# Design review: a nanobody against a plant glucan endo-1,3-beta-D-glucosidase

The target was a glucan endo-1,3-beta-D-glucosidase from flowering plants (Mesangiospermae), possibly a single domain of it. The binder was a 114-residue nanobody.

Target sequence: MKGLLGFLKDTGSPFMVNLYPFFANQSDPRAETLAFCLFQPNSGRLDSGTQINYMNMFDAQVDAVRSALNAMDSKDVEIVVAETGWAYKGDTDEVGASIENAKAYNANLIAHLRSMVGTPLMPGKSVDTYLFALYDEDLKPGKGSERAFGLFNPYLTMTYDDGLSMSSQVRT

Starting nanobody: QVQLVESGGGLVQVGGSLRLSCVVSGSDWFFLSMGWYRQAPGKRREMVADIVLEGLLFYAGSVKGRFTISRDNAKKTSYLQMNNVKPEDTGVYYCRLGFFDDYWGQGTQVTVSS

A model of the two together, with the target as the first chain:
Amino acid sequence: MKGLLGFLKDTGSPFMVNLYPFFANQSDPRAETLAFCLFQPNSGRLDSGTQINYMNMFDAQVDAVRSALNAMDSKDVEIVVAETGWAYKGDTDEVGASIENAKAYNANLIAHLRSMVGTPLMPGKSVDTYLFALYDEDLKPGKGSERAFGLFNPYLTMTYDDGLSMSSQVRT
Amino acid sequence: QVQLVESGGGLVQVGGSLRLSCVVSGSDWFFLSMGWYRQAPGKRREMVADIVLEGLLFYAGSVKGRFTISRDNAKKTSYLQMNNVKPEDTGVYYCRLGFFDDYWGQGTQVTVSS
Repeated sequence: MKGLLGFLKDTGSPFMVNLYPFFANQSDPRAETLAFCLFQPNSGRLDSGTQINYMNMFDAQVDAVRSALNAMDSKDVEIVVAETGWAYKGDTDEVGASIENAKAYNANLIAHLRSMVGTPLMPGKSVDTYLFALYDEDLKPGKGSERAFGLFNPYLTMTYDDGLSMSSQVRT
Repeated sequence: QVQLVESGGGLVQVGGSLRLSCVVSGSDWFFLSMGWYRQAPGKRREMVADIVLEGLLFYAGSVKGRFTISRDNAKKTSYLQMNNVKPEDTGVYYCRLGFFDDYWGQGTQVTVSS
């Protein structure tokens, strides 16, 4: 029986992945991990196998998927990030959730994607990426939001201005 | 330093089941890619199963439907559940923590007998 990767190869369809640097920060909640996840100045993290020094978690996560697909003889399968985001509010045990961090993640991710620099393993073109935030009906002045990263398909108005274009080519 | 310790290998009858475990220790790390590889005598090491990010699962065609990879992040442990084993599954099984810090375990022997 032909598996998913065989089907994607035959149809030219992309491999769709949800990825969230937010959860990587929760797994290793050091200040340097947060900076790495938020596209902020940091010393990078070296992949010893390729000698690539990654400067942000988003690129590292995309390239982890690229590496796994390459190991499955699927180097020609395109990757699409179907969902990503950062929680702007959470319970007391949700490390790194805040409006400030969500705004930084979203703005810096959009700038990174629009630069078309790509990832170290896939340079020169940004992967198509869908960035979501939940609409919070209580976002009016004086009240915070309970949950604020894209768990669902976008039926949402942006929670805050992060520079996201309505262009379909950058929804990403 | 980061160390990977496999356990659960041994002798198993054809059609039987075996569960391999890999405990990761030795500092701050995060899982981008955890996997299991195997090497039979006279053959190159081959990928068996890989778990990427928050649960993307990849399997070699020869084990799909019979083997299941899983991960317990709280225990920093990866598991390979091997069901309906075949003689071809005999080999040394290696745990891998990949991508940033490409680390391998020492290996655990699995021998499938008739």

The site centred on a helical stretch of the target from Ala60 to Met72, flanked by Phe15, Val17 and Leu19 and by Phe36 and Tyr54. The starting design met it with all three binding loops, CDR1 to CDR3. Numbering is sequential along each chain and follows no antibody scheme.

All structures and binding effects here were computed and would need experiments to confirm them. Each trial applied several swaps to the parent, meaning the best design so far, and was compared with it.

## 1. Met34Ile and Phe58Leu

Predicted binding after Met34Ile and Phe58Leu was greatly reduced. In the parent, Phe58 of CDR2 lay against target Phe15, Ala68, Leu69 and Met72, while Met34 made no lasting contact. The variant could not be placed reliably on the target. Leucine may have been too small for this hydrophobic patch, though Ile34 could also have disturbed the nanobody's own packing.

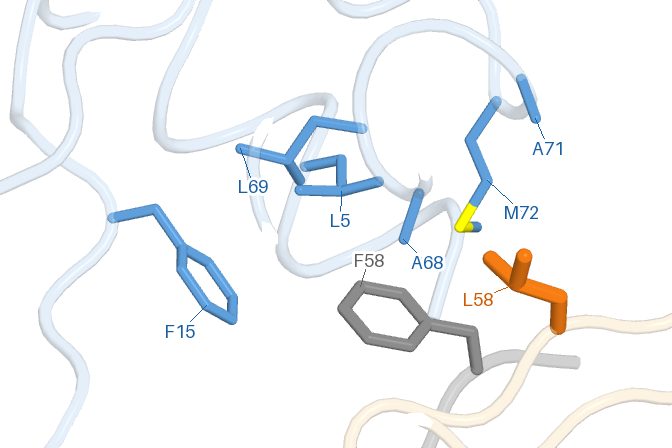
Phe58Leu near target Phe15, Ala68, Leu69 and Met72, with the old side chain gray, the new one orange and the target's residues blue. Each close-up shows one of several predicted models, with close polar atoms joined by dashes; the discussion ignores those that don't recur across predictions.

## 2. Leu53Arg, Phe58Tyr and Phe100Val

Swapped into the parent, Leu53Arg, Phe58Tyr and Phe100Val severely impaired modelled binding. Leu53 had nestled against target Leu19, Gln61 and Val65, and Phe100 against target Phe36, Tyr54 and Ala60. No dependable arrangement emerged. A charge and a hydroxyl on mostly nonpolar surfaces, and a smaller side chain in CDR3, were all plausible costs.

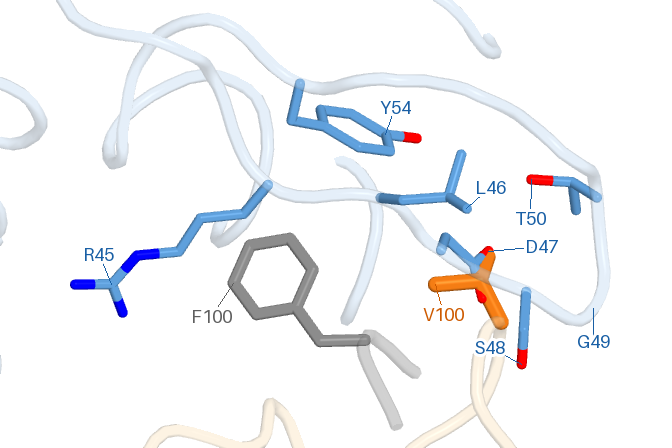
Phe100Val, overlaid on the parent's pose, near target Arg45, Asp47 and Tyr54.

## 3. Leu53Pro and Phe100Trp

Following Leu53Pro and Phe100Trp, the target was expected to be bound far worse than by the parent. Both swaps replaced side chains that rested on the target, and the resulting complex was too uncertain to interpret. Proline could have distorted the CDR2 backbone, and tryptophan could have crowded target Phe36 and Tyr54.

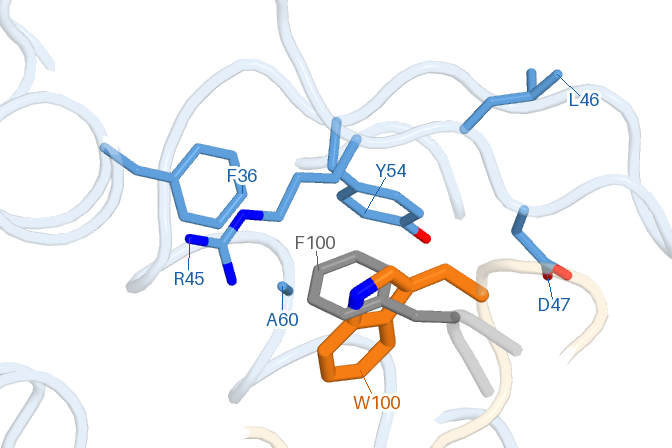
Phe100Trp near target Phe36, Arg45, Tyr54 and Ala60.

## 4. Leu32Ile and Phe100Leu

Leu32Ile and Phe100Leu moved predicted binding in no clear direction, so the parent was kept. Leu32 had rested on target Ala60 and Gln61, whereas Ile32 only grazed target Met57 and Ala64. Leu100 retained the ring's packing partners, added target Arg45, and traded a backbone hydrogen bond with target Ser48 for one with Asp47. Binder Asp102 gained a hydrogen bond to target Ser48, while binder Met47 left target Met72. Gains may have offset losses, and an aromatic ring at position 100 appeared dispensable here.

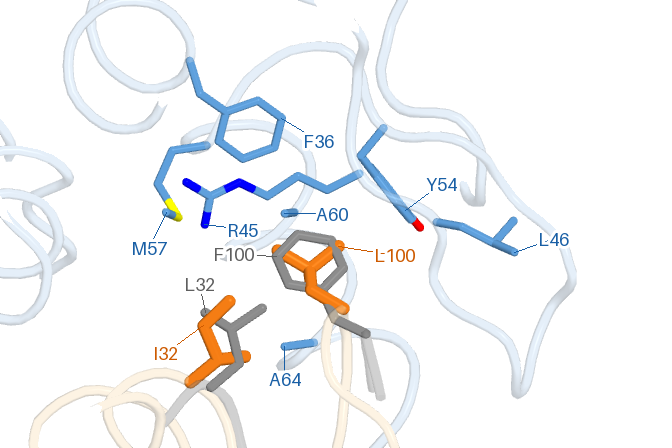
Phe100Leu and Leu32Ile near target Phe36, Tyr54, Met57 and Ala60.

## 5. Phe30Gln, Tyr59Trp and Phe99Asp

With Phe30Gln, Tyr59Trp and Phe99Asp made in this binder, computed binding went down sharply. Phe30 had no consistent contact and Tyr59 only brushed target Met72, but Phe99 had covered target Tyr54, Asp63, Ala64 and Ser67. The variant had no reliable placement. Replacing that ring with an acid beside target Asp63 seemed the likeliest problem, though it was not tested alone.

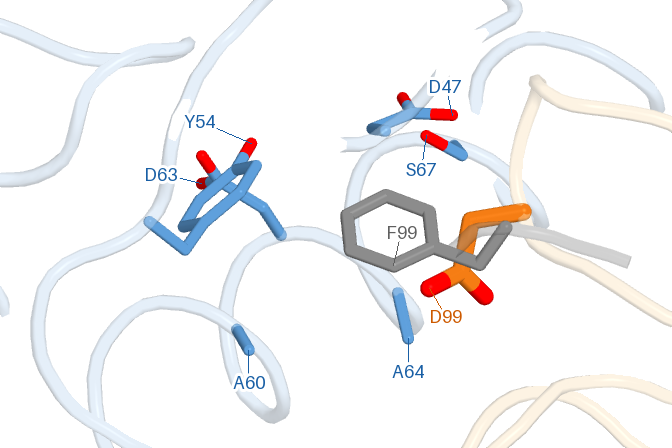
Phe99Asp, overlaid on the parent's pose, near target Asp47, Tyr54 and Asp63.

## 6. Asp28Phe and Phe30Val

The pair Asp28Phe and Phe30Val far outperformed the parent in predicted binding, and both swaps were carried forward. Binder Asp28 had formed a salt bridge with target Arg30 but also sat near the target's own Asp28. Phe28 made no stable contact, and Val30 skimmed target Ala24, Ser27 and Asp28.

Nearby, binder Trp29 gained packing and a hydrogen bond with target Thr33, and binder Leu32 reached target Met57, although binder Glu54 left target Phe23. Relief of charge repulsion, or a resettled CDR1, may have outweighed the lost salt bridge.

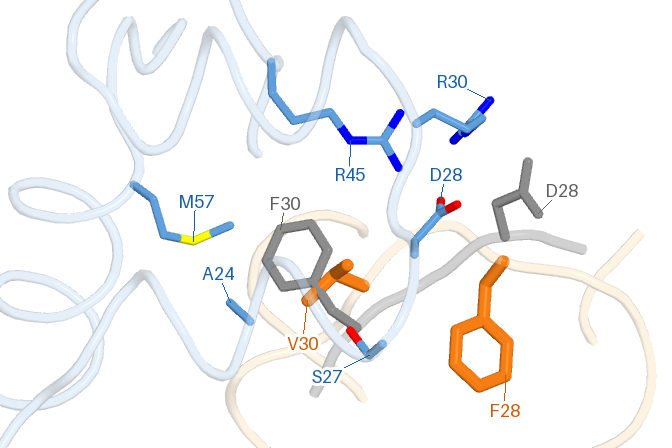
Phe30Val and Asp28Phe near target Ala24, Ser27, Asp28 and Arg30.

## 7. Leu53Lys and Tyr59Phe

Modelled binding after Leu53Lys and Tyr59Phe was much reduced. Tyr59 had been marginal to the interface, whereas Leu53 met target Leu19, Gln61 and Val65. No trustworthy complex was obtained, but the cost of burying a charged lysine in that patch offered a reasonable explanation.

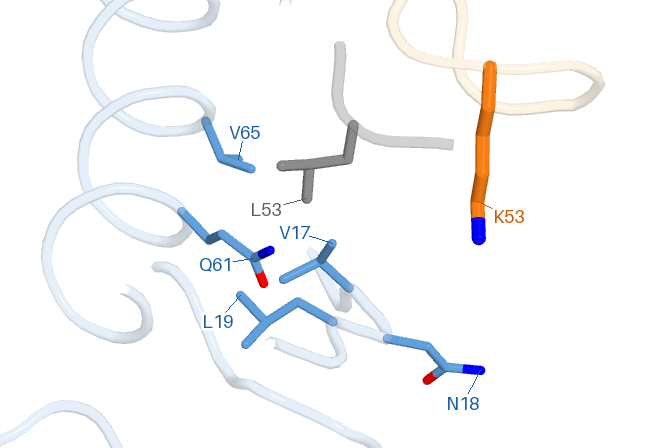
Leu53Lys, overlaid on the parent's pose, near target Leu19, Gln61 and Val65.

## 8. Leu53Phe and Tyr59Trp

Introduced into the parent, Leu53Phe and Tyr59Trp strongly impaired predicted binding. Phe53 kept leucine's partners, and Trp59 found target Thr159. However, binder Val52 came away from target Ala64 and Val65, and binder Phe99 lost a backbone hydrogen bond to target Asp47. The larger rings may have kept other residues from seating closely.

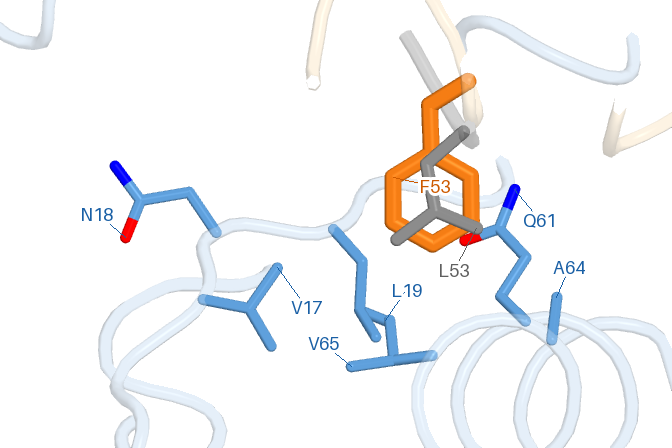
Leu53Phe near target Leu19, Gln61 and Val65, with the parent overlaid on the new pose.

## 9. Trp29Phe and Leu32Phe

Following Trp29Phe and Leu32Phe, the target was predicted to be held far more weakly. Trp29 had touched target Asp28, Thr33, Phe36 and Arg45, and Phe29 kept none of this, including the hydrogen bond to Thr33. Phe32 retained leucine's partners. Binder Asp101 lost a salt bridge with target Arg45, though binder Phe100 regained its backbone bond with target Ser48. The lost indole or the extra bulk at position 32 could have been responsible.

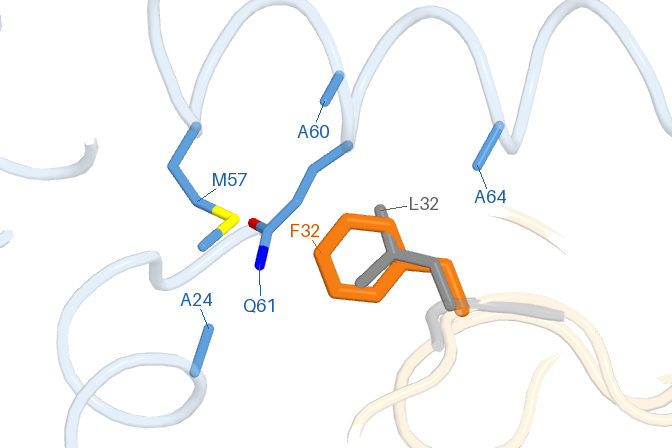
Leu32Phe near target Met57, Ala60, Gln61 and Ala64.

## 10. Val30Phe, Met34Leu and Leu57Ile

For Val30Phe, Met34Leu and Leu57Ile, the direction of predicted binding was upward, and this variant became the parent. The restored Phe30 settled onto target Ala24, Ser27, Asp28 and Met57, a surface valine had scarcely reached. Binder Phe28 gained contact with target Arg30, and binder Asp101 a backbone hydrogen bond with target Leu46, while binder Trp29 released target Thr33 and Phe36.

The ring's longer reach probably helped. Binder positions 34 and 57 made no lasting contact before or after, but indirect contributions could not be excluded.

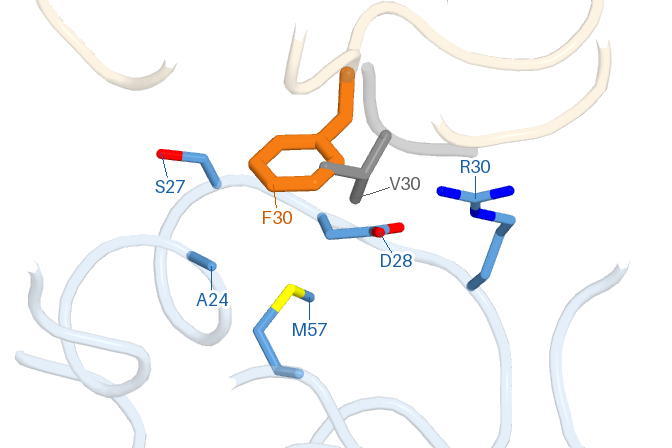
Val30Phe near target Ala24, Ser27, Asp28 and Met57.

## 11. Phe30Tyr, Leu53Ile and Phe99Tyr

When Phe30Tyr, Leu53Ile and Phe99Tyr were made, computed binding dropped steeply. The nanobody shifted on the target. Ile53 kept leucine's partners, but Tyr30 lost target Ala24 and Met57, and Tyr99 was left just brushing target Asp47. The added hydroxyls may have been hard to accommodate where plain rings had fitted closely.

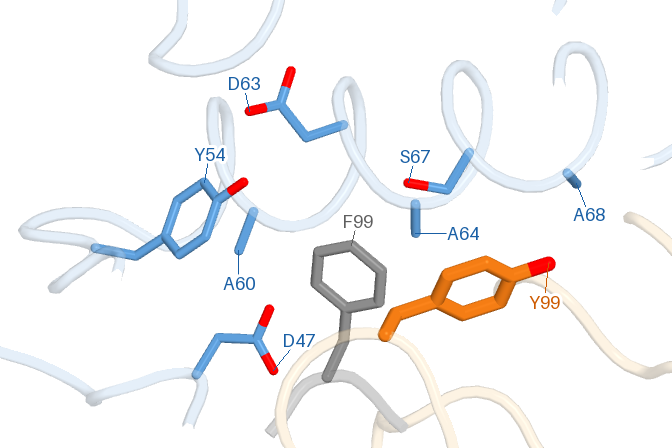
Phe99Tyr near target Asp47, Tyr54, Asp63 and Ser67.

## 12. Phe30Ser and Leu32Phe

The pair Phe30Ser and Leu32Phe fell far short of the parent in modelled binding. Ser30 only grazed target Ser27 and Asp28, and Phe32 lost target Ala64. In CDR2, Val52 and Leu53 lost target Val65 and Leu19, respectively. Serine probably covered too little surface, while the bulkier Phe32 may have displaced the adjacent loop.

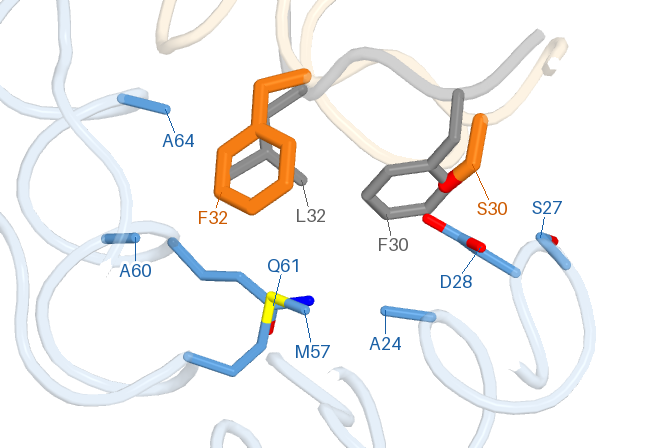
Leu32Phe and Phe30Ser near target Ser27, Asp28, Met57 and Gln61.

## 13. Phe100Leu and Asp101Arg

Predicted binding after Phe100Leu and Asp101Arg was heavily reduced. Leu100 preserved the ring's contacts and added target Met57 and a backbone bond to target Asp47. Arg101 lost the backbone hydrogen bond with target Leu46 and brought a positive charge close to target Arg30. Repulsion was the stronger suspect, since Leu100 had been tolerated in trial 4, albeit in an earlier parent.

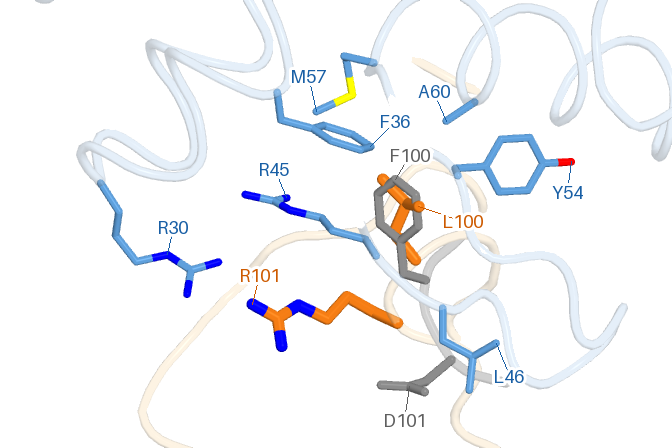
Phe100Leu and Asp101Arg near target Arg30, Phe36, Arg45 and Leu46.

## 14. Leu32Arg, Glu54Ile and Phe58Tyr

Swapped into the parent, Leu32Arg, Glu54Ile and Phe58Tyr badly impaired computed binding. Glu54 had no persistent contact, but Leu32 and Phe58 both lay on the target's central helix. The model offered no reliable placement. Charge near target Met57 and Ala60, or a hydroxyl near target Phe15 and Leu69, may have suited those nonpolar surfaces poorly.

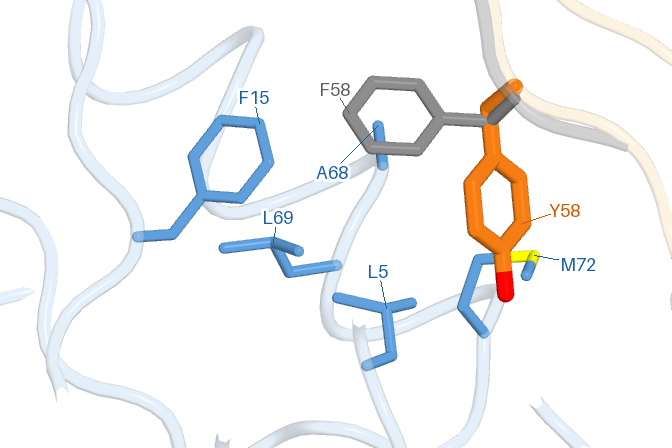
Phe58Tyr, overlaid on the parent's pose, near target Phe15, Leu69 and Met72.

## 15. Phe30Val, Phe99Gln and Phe100Leu

Following Phe30Val, Phe99Gln and Phe100Leu, the target was expected to be bound much less well. Val30 touched only target Asp28. Gln99 formed hydrogen bonds with target Tyr54 and Ser67, but neither it nor Leu100 packed against Tyr54 as the rings had. The new polar bonds apparently did not repay the lost packing.

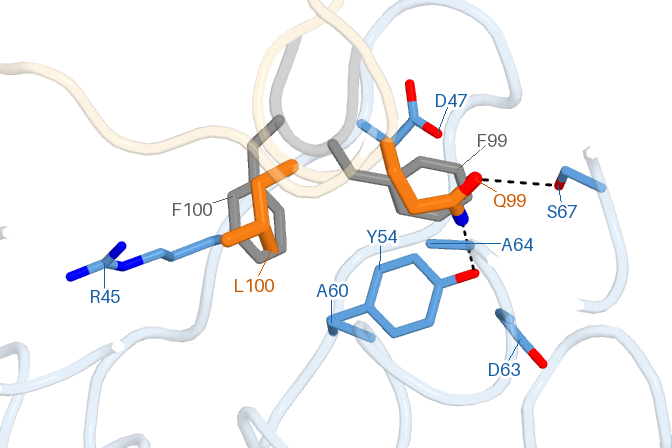
Phe99Gln and Phe100Leu near target Arg45, Tyr54, Asp63 and Ser67.

## 16. Phe28Leu and Asp101Ser

For Phe28Leu and Asp101Ser, the direction of predicted binding was downward. Phe28 had leaned on target Pro29 and Arg30, where Leu28 made no regular contact. Ser101 gave up the backbone bond with target Leu46 and merely skimmed target Asp47, Ser48 and Gly49. Either loss could have mattered. Because the bond involved only main-chain atoms, its loss suggested a change in how CDR3 sat.

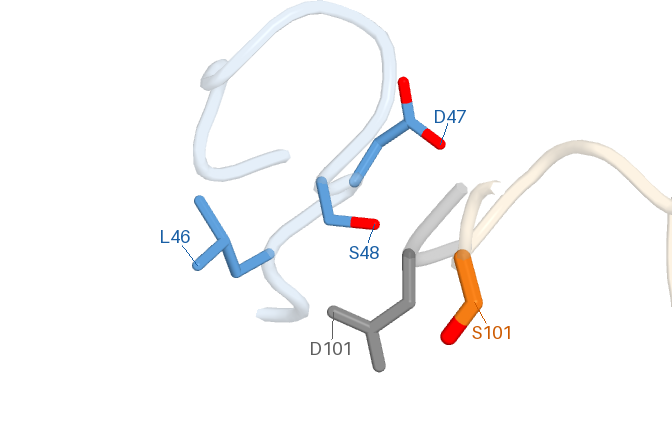
Asp101Ser near target Leu46, Asp47 and Ser48.

## 17. Phe30Pro, Phe99Leu and Phe100Ser

With Phe30Pro, Phe99Leu and Phe100Ser in place, modelled binding went far down. Pro30 retained only target Asp28, Leu99 lost target Tyr54 and Ser67, and Ser100 made only a faint contact with target Asp47. The bond between binder Asp101 and target Leu46 also disappeared. Removing three rings probably left too much of the site uncovered.

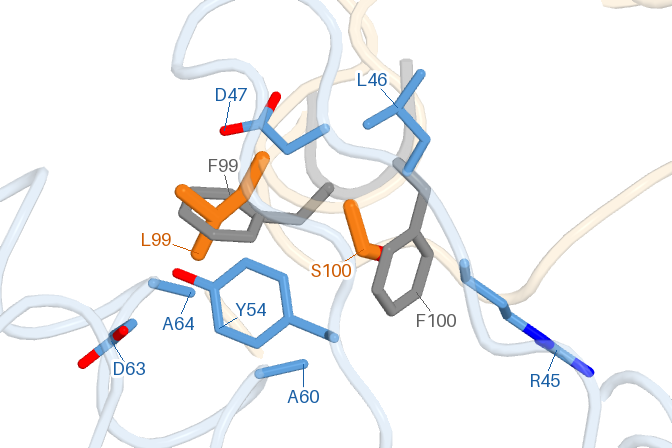
Phe99Leu and Phe100Ser near target Asp47, Tyr54, Ala60 and Asp63.

## 18. Phe30Lys, Phe99Trp and Phe100Ile

The set Phe30Lys, Phe99Trp and Phe100Ile greatly underperformed the parent in predicted binding. All three phenylalanines had been seated on the target, and the variant's position was too uncertain for contacts to explain the result. Added charge, extra bulk and branching near the backbone were each possible causes.

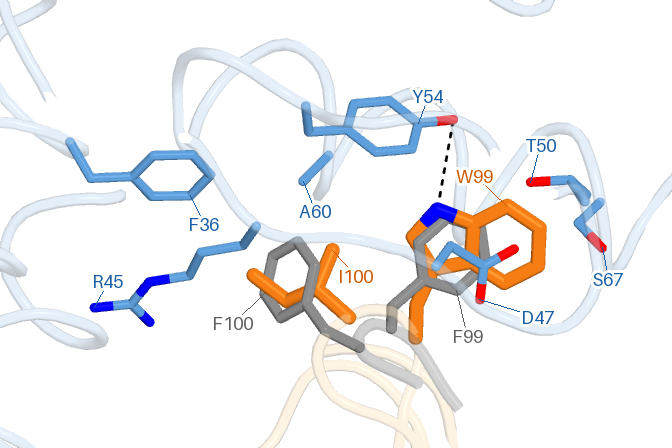
Phe99Trp and Phe100Ile near target Phe36, Arg45, Tyr54 and Ser67.

## The final design

The best design came from trial 10. It carried Asp28Phe, Met34Leu and Leu57Ile, with position 30 back at its original phenylalanine. Its predicted binding was far better than the starting design's, and its interface was modelled with confidence.

Final sequence: QVQLVESGGGLVQVGGSLRLSCVVSGSFWFFLSLGWYRQAPGKRREMVADIVLEGLIFYAGSVKGRFTISRDNAKKTSYLQMNNVKPEDTGVYYCRLGFFDDYWGQGTQVTVSS

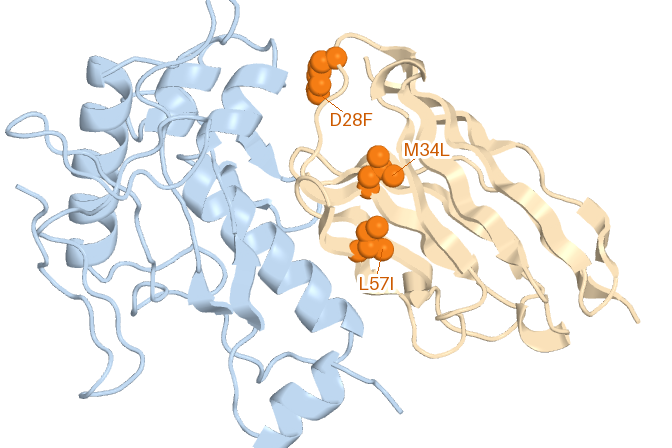
The final complex, with the target pale blue, the binder pale orange and the Asp28Phe, Met34Leu and Leu57Ile side chains as orange spheres.

## What this target wants from a binder

The predictions favored a broad hydrophobic face across all three loops, although no swap was tried alone and each preference remained an inference. In CDR1, they favored phenylalanine at 28 against target Pro29 and Arg30, phenylalanine at 30 reaching target Ala24 and Met57, and a medium aliphatic side chain at 32 on the helix.

In CDR2, they favored Leu53 against target Leu19 and Val65, and Phe58 against target Phe15, Leu69 and Met72. Binder Met47, Val52 and Leu56 added nonpolar contacts but were never varied. In CDR3, they favored Phe99 over target Tyr54 and the helix, phenylalanine or possibly leucine at 100, and Asp101 with its backbone bonded to target Leu46. Binder Asp102, also unvaried, made a backbone hydrogen bond to target Ser48.

The predictions argued against charge at binder positions 32, 53 and 99, and against like charges facing target Asp28 or Arg30. They also disfavored larger rings at 32, 53, 99 and 100, and small or polar replacements for the interface phenylalanines, including ones as similar as tyrosine.